Substitutions in a minibinder against DNA gyrase

The starting design is an 84-residue minibinder modelled against DNA gyrase from Eubacteriales, with a target sequence that may cover just one domain.

Target: MSIALRNRREAYDQIEPKRPNRKAMILDVLTSGDPGGMTADEIGEKLVSEGKIPTNSPNFTRPRLTEMKAEGKVMIVGRRPGKSGCNTAVWKVKR

Starting design: DIIIIIIKALNGDLEAIKQLADYNNKLYAKIEQLEIDGKDSETTATATITTAITKIAVKAAKKLGIVKDNYDDDLVDLSKLAAQ

The predicted pose of the binder on its target:
């Protein structure tokens, strides 16, 4: 087998297309979802149910919400009990 | 001792990778409380730490070959990696 053939296969196997913009995915869920807003957990579960992400990982959703809040794109509008019974932030797109 | 755990993770210690994931989960809970309390500066600092720890843990997993080198770092479920 030539070196050129091996190199082509390795380059192909190592390249994964970037996912769609992570922030855009979260904003789309917030726009099309509950008009009263959604918690980070609810956003992640909806993305999983839509097949857009493989698992509801906090490192996908929570950092993006924090970044977008700092950018003025989303806001916290309230609190409601999460799975543990502790209040968790409710997020909306900021006008 | 987070620095020792980071060094162990980068040297291929799977338990250390799990410990980094657990630490991040605690920081995410802290970030949510800081956001509710309106403590923006502390929120940003803590979020920066979670980003750094995620990148370190994913780098370690890629070095072990259990995550593909070009896989999106944010889609890696670190808790599932440590369950193997």
């Amino acid at each position: 087998m030539s070196i050129a053939l091996r190199n082509r296969r390795e380059a192909y196997d190592q390249i994964e297309p970037k996912r769609p913009n992570r922030k855009a995915m979260i904003l789309d869920v917030l726009t099309s979802g509950d008009p009263g807003g959604m918690t980070a957990d609810e956003i992640g579960e909806k993305l999983v149910s839509e097949g857009k992400i493989p698992t509801n990982s906090p490192n996908f959703t929570r950092p993006r919400l924090t970044e977008m809040k700092a950018e003025g794109k989303v806001m916290i509008v309230g609190r409601r009990p999460g799975k543990s019974g502790c209040n968790t932030a409710v997020w909306k797109v900021k006008r | 001792d987070i620095i020792i755990i980071i060094i162990k993770a980068l040297n291929g210690d799977l338990e250390a990778i799990k410990q980094l994931a657990d630490y991040n989960n605690k920081l995410y809970a802290k970030i949510e409380q800081l956001e509710i309390d309106g403590k923006d500066s502390e929120t940003t600092a803590t979020a920066t730490i979670t980003t750094a720890i995620t990148k370190i843990a994913v780098k370690a997993a890629k070095k072990l070959g259990i995550v593909k080198d070009n896989y999106d770092d944010d889609l890696v479920d670190l808790s599932k990696l440590a369950a193997q």

All structures and outcomes here are computed predictions, plausible but not checked by experiment.

On the binder's second helix, Y28 lies against target P58, N59, R62 and P63, E32 forms a salt bridge with target R62, and E35 hydrogen bonds to target T66. Binder I36 rests on the target's strands, while D40, on the third helix, pairs with target K69. In a later binder loop, D74 pairs with target R22 and R64, L75 leans on target R19, I53 and F60, and D77 hydrogen bonds to target T55. Each trial modifies the running best, initially this design.

1. N70D, L75R and D77E change the binder loop together. N70 grazes target I15 and E16, L75 sits against R19, I53 and F60, and D77 bonds to T55. The variant ranks worse and is dropped. The model cannot place it reliably. Arginine may be a poor match for a greasy patch beside another arginine, but the substitutions cannot be judged separately here.

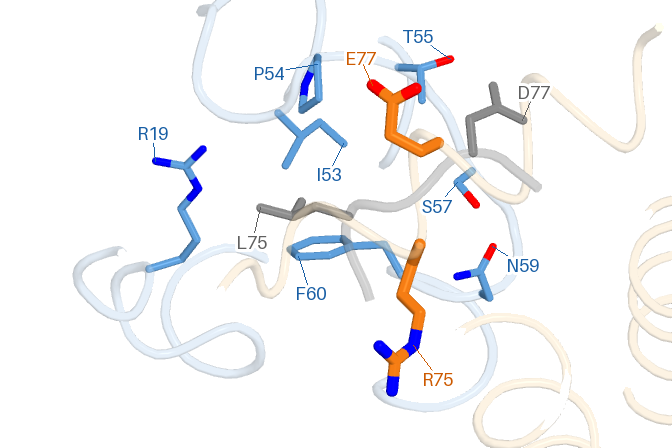
L75R and D77E laid onto the earlier pose, with old side chains gray, new ones orange, and target residues including R19, I53, T55 and F60 blue. Dashes in these pictures mark polar contacts in a single prediction; the text counts only contacts that most of the models share.

2. D72E lengthens a loop acid that only brushes target R19 and R22. Computed binding is essentially unchanged, so D72 stays. The glutamate reaches target K18 and forms a salt bridge with R22 as the pose shifts. An exposed ion pair may barely repay the cost of ordering a flexible side chain.

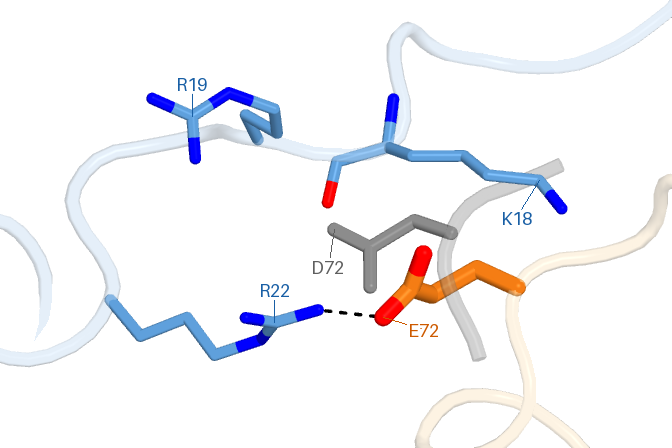
D72E with target K18, R19 and R22.

3. Y71W enlarges a loop aromatic in faint contact with target E16 and P54. It ranks about level and is not kept. The tryptophan settles against target P54 and the binder shifts, bringing its A47 and V76 to target T66 and N59 while its I36 leaves target A89. These adjustments apparently add up to little.

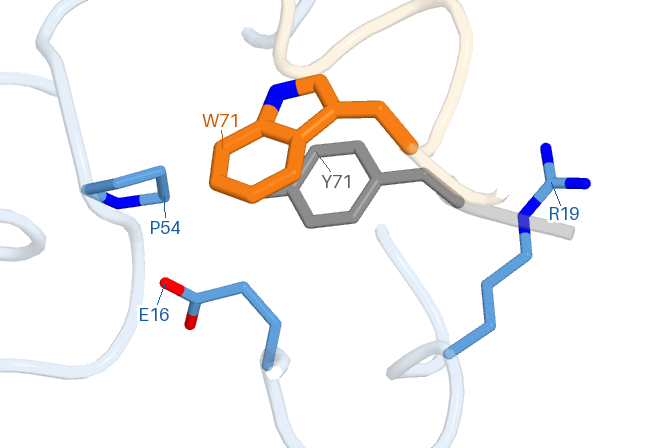
Y71W with target E16, R19 and P54.

4. T51N replaces a third-helix threonine that has no lasting target contact. The result is a predicted gain and becomes the running best. The asparagine hydrogen bonds to target R64 and E67, and binder A47, V76 and D77 pick up target T66, N59 and S57, respectively. The new bonds need not be the cause: removing a beta-branched residue, which forks close to the backbone, may itself let the helix sit better.

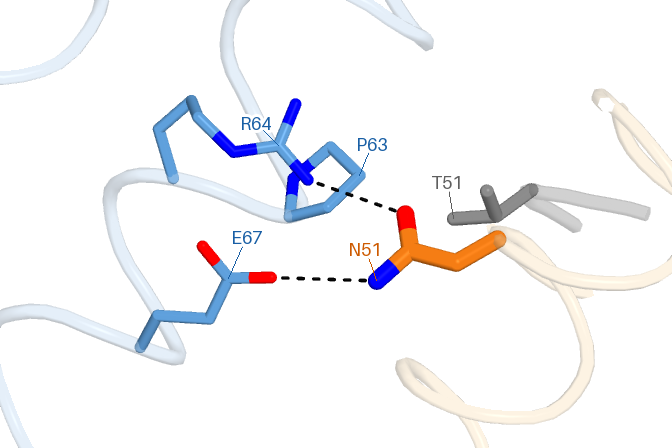
T51N with target P63, R64 and E67.

5. D77E, now alone, extends the loop aspartate that hydrogen bonds to target T55 and lies against S57. Computed binding goes down sharply, and D77 is retained. No dependable pose emerges. Since the charge is the same, the likely issue is reach, with the extra methylene carrying the carboxylate past its partner.

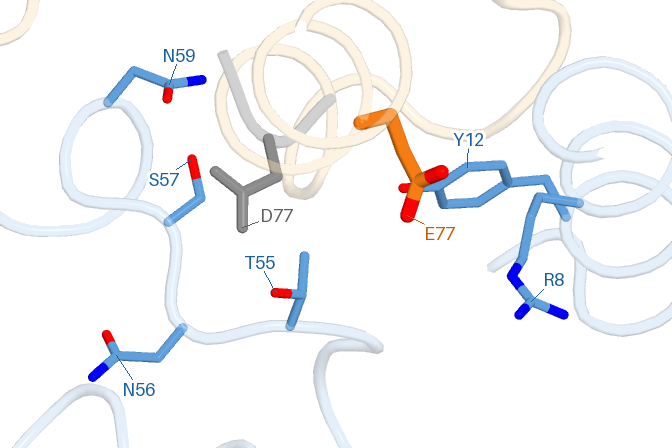
D77E laid onto the earlier pose, near target T55, N56, S57 and N59.

6. E32I puts a hydrocarbon in place of the glutamate that pairs with target R62, touches T88 and bonds to the backbone of A89. The calculation strongly disfavors it, and it is discarded. Its placement is uncertain, but isoleucine can supply neither the charge nor the hydrogen bond acceptors that this polar site seems to need.

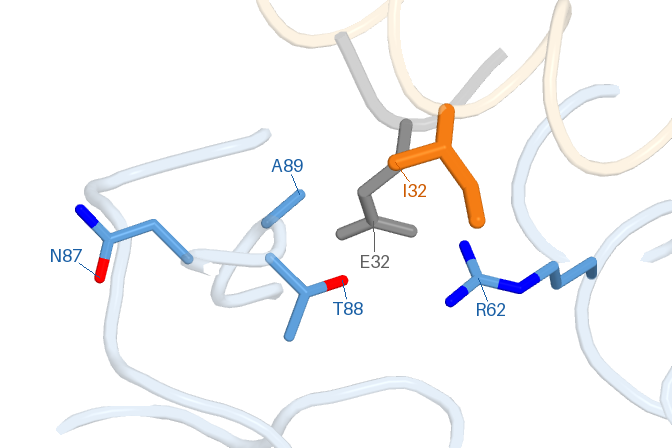
E32I with target R62, N87, T88 and A89.

7. N51A removes the amide that bonds to target R64 and E67. The ranking hardly moves, and N51 stays. Alanine makes no stable contact, but in a shifted pose binder Y28, E32 and D74 gain hydrogen bonds while A47 and D77 lose some packing. Either these changes compensate, or the earlier benefit comes mostly from losing threonine.

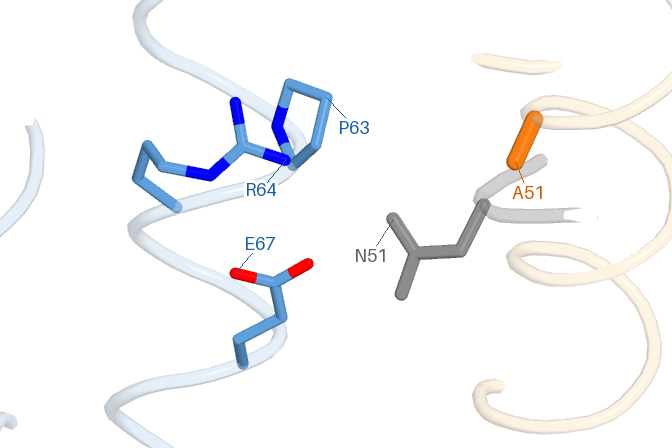
N51A with target P63, R64 and E67.

8. V76I adds a carbon to a loop residue whose backbone hydrogen bonds to target N59. This is a predicted loss, so valine remains. The backbone bond survives and binder T54 meets target N59, but binder I36 loses its packing against target T88 and A89. The added bulk might disturb the seating, though the local contacts do not explain the result.

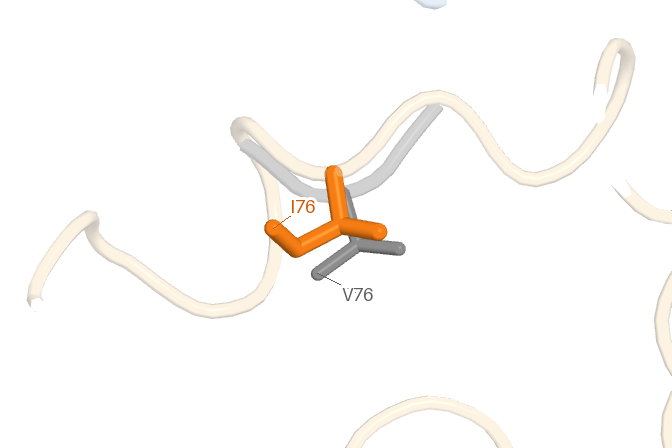
V76I, with no target residue near enough to draw.

9. A47V, V67W and D77H come together. Binder A47 touches target T66, V67 has no regular partner, and D77 engages target T55 and S57. The combination ranks far worse and is set aside without a reliable pose. Losing the aspartate is a reasonable suspect given trial 5, although either of the other larger side chains could contribute.

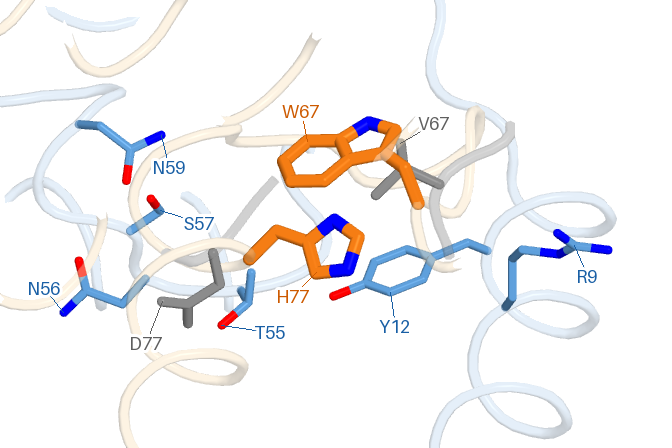
D77H and V67W laid onto the earlier pose, with target residues including Y12, T55 and S57.

10. E32K reverses the charge of the residue held by target R62, T88 and the A89 backbone. It is expected to reduce affinity greatly and is not carried forward. The model finds no convincing arrangement. Lysine would presumably face repulsion from target R62, and it cannot accept a hydrogen bond from the backbone.

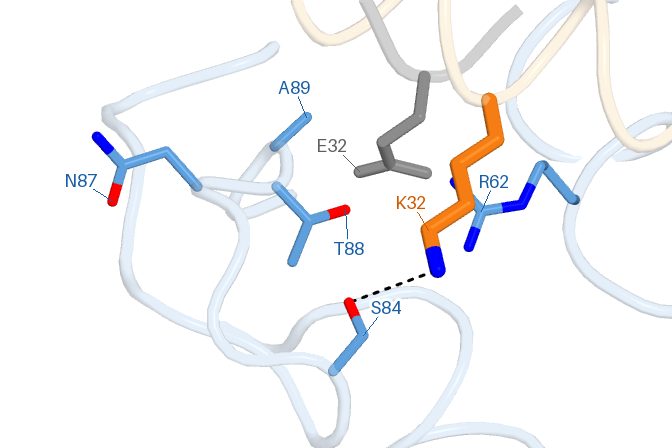
E32K with target R62, S84, N87, T88 and A89.

11. E32V places a small, nonpolar side chain at the same site, where glutamate links target R62 to T88 and A89. Computed binding goes down, and E32 stays. Again the pose is unresolved. Together with isoleucine and lysine, valine suggests that the common problem is the missing carboxylate.

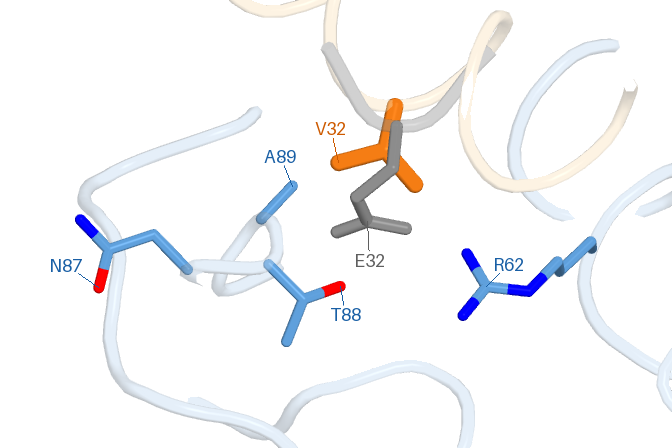
E32V with target R62, N87, T88 and A89.

12. N51I, D73Q and D74E span the third helix and the loop. N51 bonds to target R64 and E67, D73 skims N59, and D74 pairs with R22 and R64 while its backbone bonds to N59. A large predicted loss rules the set out, and no trustworthy pose remains. Lengthening the acid could spoil its geometry, and isoleucine restores beta branching at 51, but neither effect is isolated.

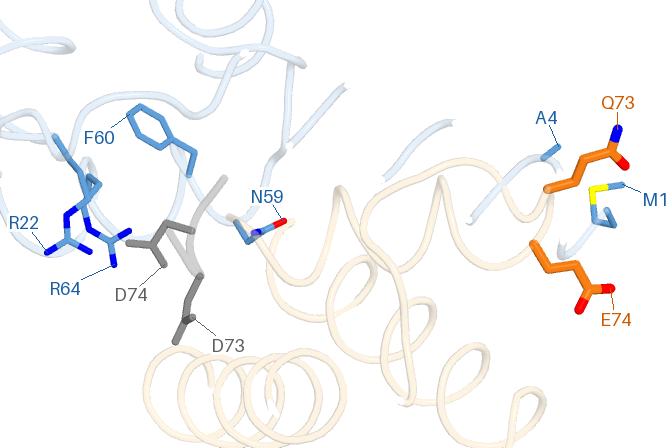
D74E and D73Q laid onto the earlier pose, near target R22, N59, F60 and R64.

13. E32Y, K68E and S79A alter the partner of target R62 and two peripheral residues: K68 brushes target D13 and E16, and S79 brushes P58. The variant is heavily disfavored by the calculation and is dropped. It has no well-defined placement. Loss of the E32 carboxylate would fit the earlier single substitutions, though the other changes may share the blame.

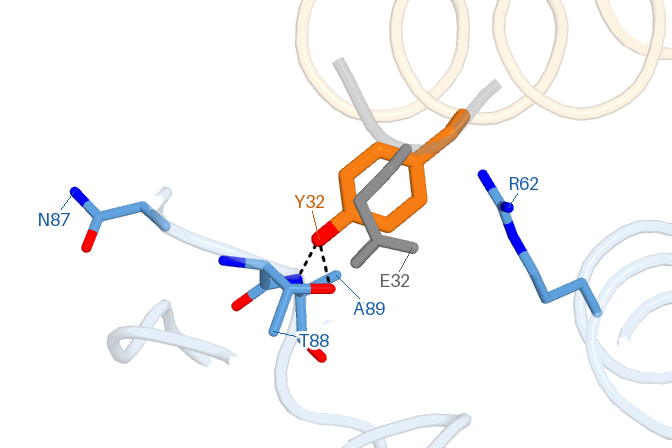
E32Y with target R62, N87, T88 and A89.

14. A47N gives an amide to a third-helix position that rests on target T66. It ranks better and becomes the running best. Asparagine keeps that contact, extends to target P63 and hydrogen bonds to E67, while binder Q33 bonds to the backbone of target N87. A somewhat longer, polar side chain probably fits this partly charged helix face more fully.

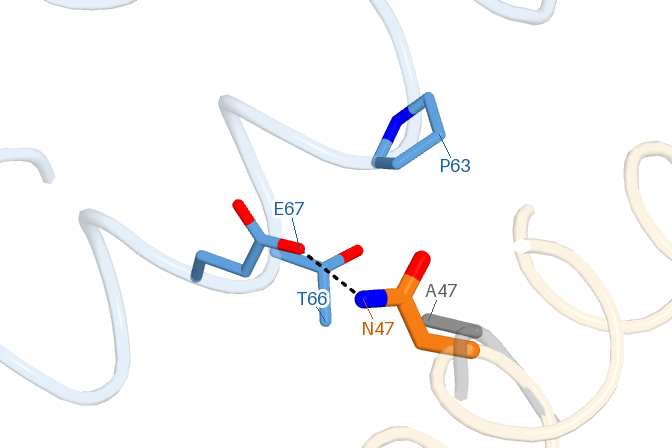
A47N with target P63, T66 and E67.

15. A29Q, T43A and K55T are made together. Binder T43 lies against target T66, while A29 and K55 have no persistent contacts. Computed binding goes up, and all three enter the running best. The new alanine only grazes T66, and the other two still lack partners. Binder I31 now meets target T66 and E32 engages T88 and A89 more closely, although binder Q33 loses its bond and E35 gives up its K69 salt bridge and I76 packing. The benefit may be an indirect reseating of the helices, with no single substitution identifiable as the cause.

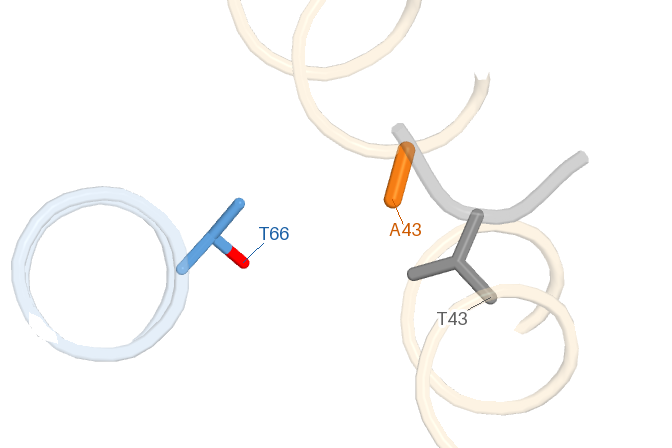
T43A with target T66.

16. N25L, E35L and D40I make polar positions hydrophobic. N25 is at the edge of target P58, E35 bonds to T66 and lies against K69 and W91, and D40 pairs with K69. The set ranks much worse and is discarded. No pose is secure, but stripping both acids from around target K69 plausibly leaves its charge without a partner.

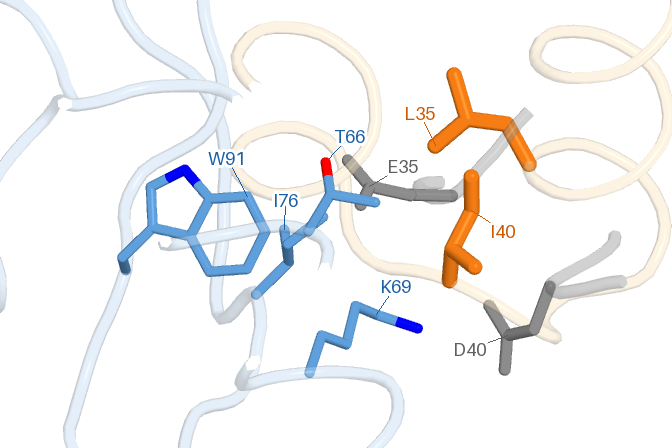
E35L and D40I laid onto the earlier pose, with target T66, K69, I76 and W91.

17. E35Y introduces a ring where glutamate bonds to target T66 and touches K69 and W91. It is expected to reduce affinity, so E35 is kept. Tyrosine bonds to the backbone of target T66 and contacts K69 and I76, but no longer W91. Despite new hydrogen bonds elsewhere, binder D40 loses its salt bridge to target K69, and binder N51 its bond to E67. The ring may be displacing a better-matched polar network.

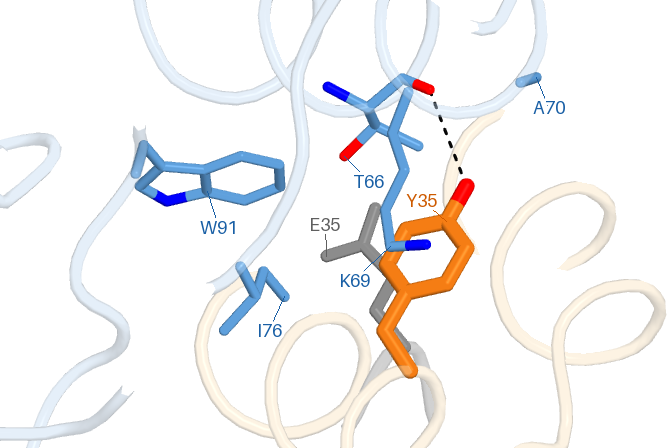
E35Y with target T66, K69, A70, I76 and W91.

18. A52E adds an acid at a third-helix position with no consistent target contact. The calculation is indifferent, and A52 remains. The glutamate finds no partner either. Among other small rearrangements, binder E35 takes over the salt bridge to target R62 from E32. Extra negative charge seems to offer little unless it is positioned to interact.

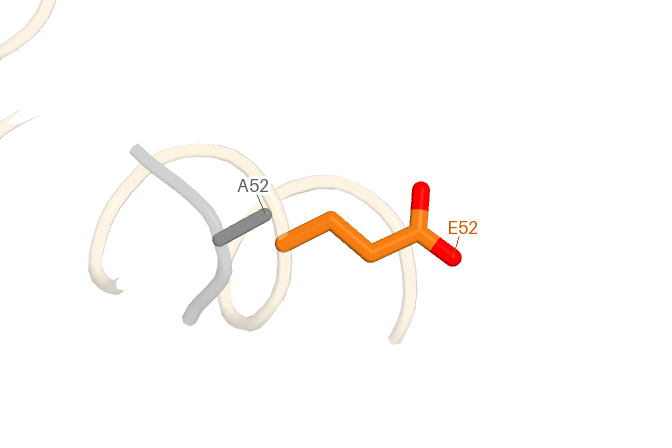
A52E, with no target residue near enough to draw.

The overall best is the design from trial 15. It carries A29Q, T43A, A47N, T51N and K55T, ranks far better than the start, and has a confidently predicted interface.

Final design: DIIIIIIKALNGDLEAIKQLADYNNKLYQKIEQLEIDGKDSEATATNTITNAITTIAVKAAKKLGIVKDNYDDDLVDLSKLAAQ

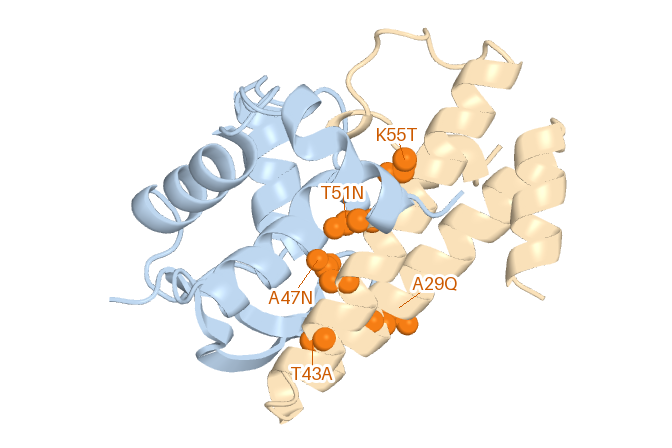
The final complex, with the target pale blue, the binder pale orange and side chains that differ from the start as orange spheres.

Against this target, the predictions favor precisely placed acids. The clearest cases are glutamate at binder position 32, facing target R62 and the A89 backbone, and the shorter aspartate at 77, facing target T55 and S57. Glutamate is also preferred to tyrosine at 35. Binder D40 and D74 pair with target K69 and R22 and look worth keeping, though they are changed only in combinations. The modelled packing comes from binder Y28 on the target helix around P58 to P63, I31 on T66, I36 on R79, L75 on I53 and F60, and L78 on N59; none of these is tested alone.

On the third helix, the calculation favors asparagine over alanine at 47, and either asparagine or alanine over threonine at 51. It disfavors hydrophobic or basic residues at 32, a longer acid at 77 and isoleucine at 76. Enlarging fringe residues or adding an unpartnered charge brings no predicted gain.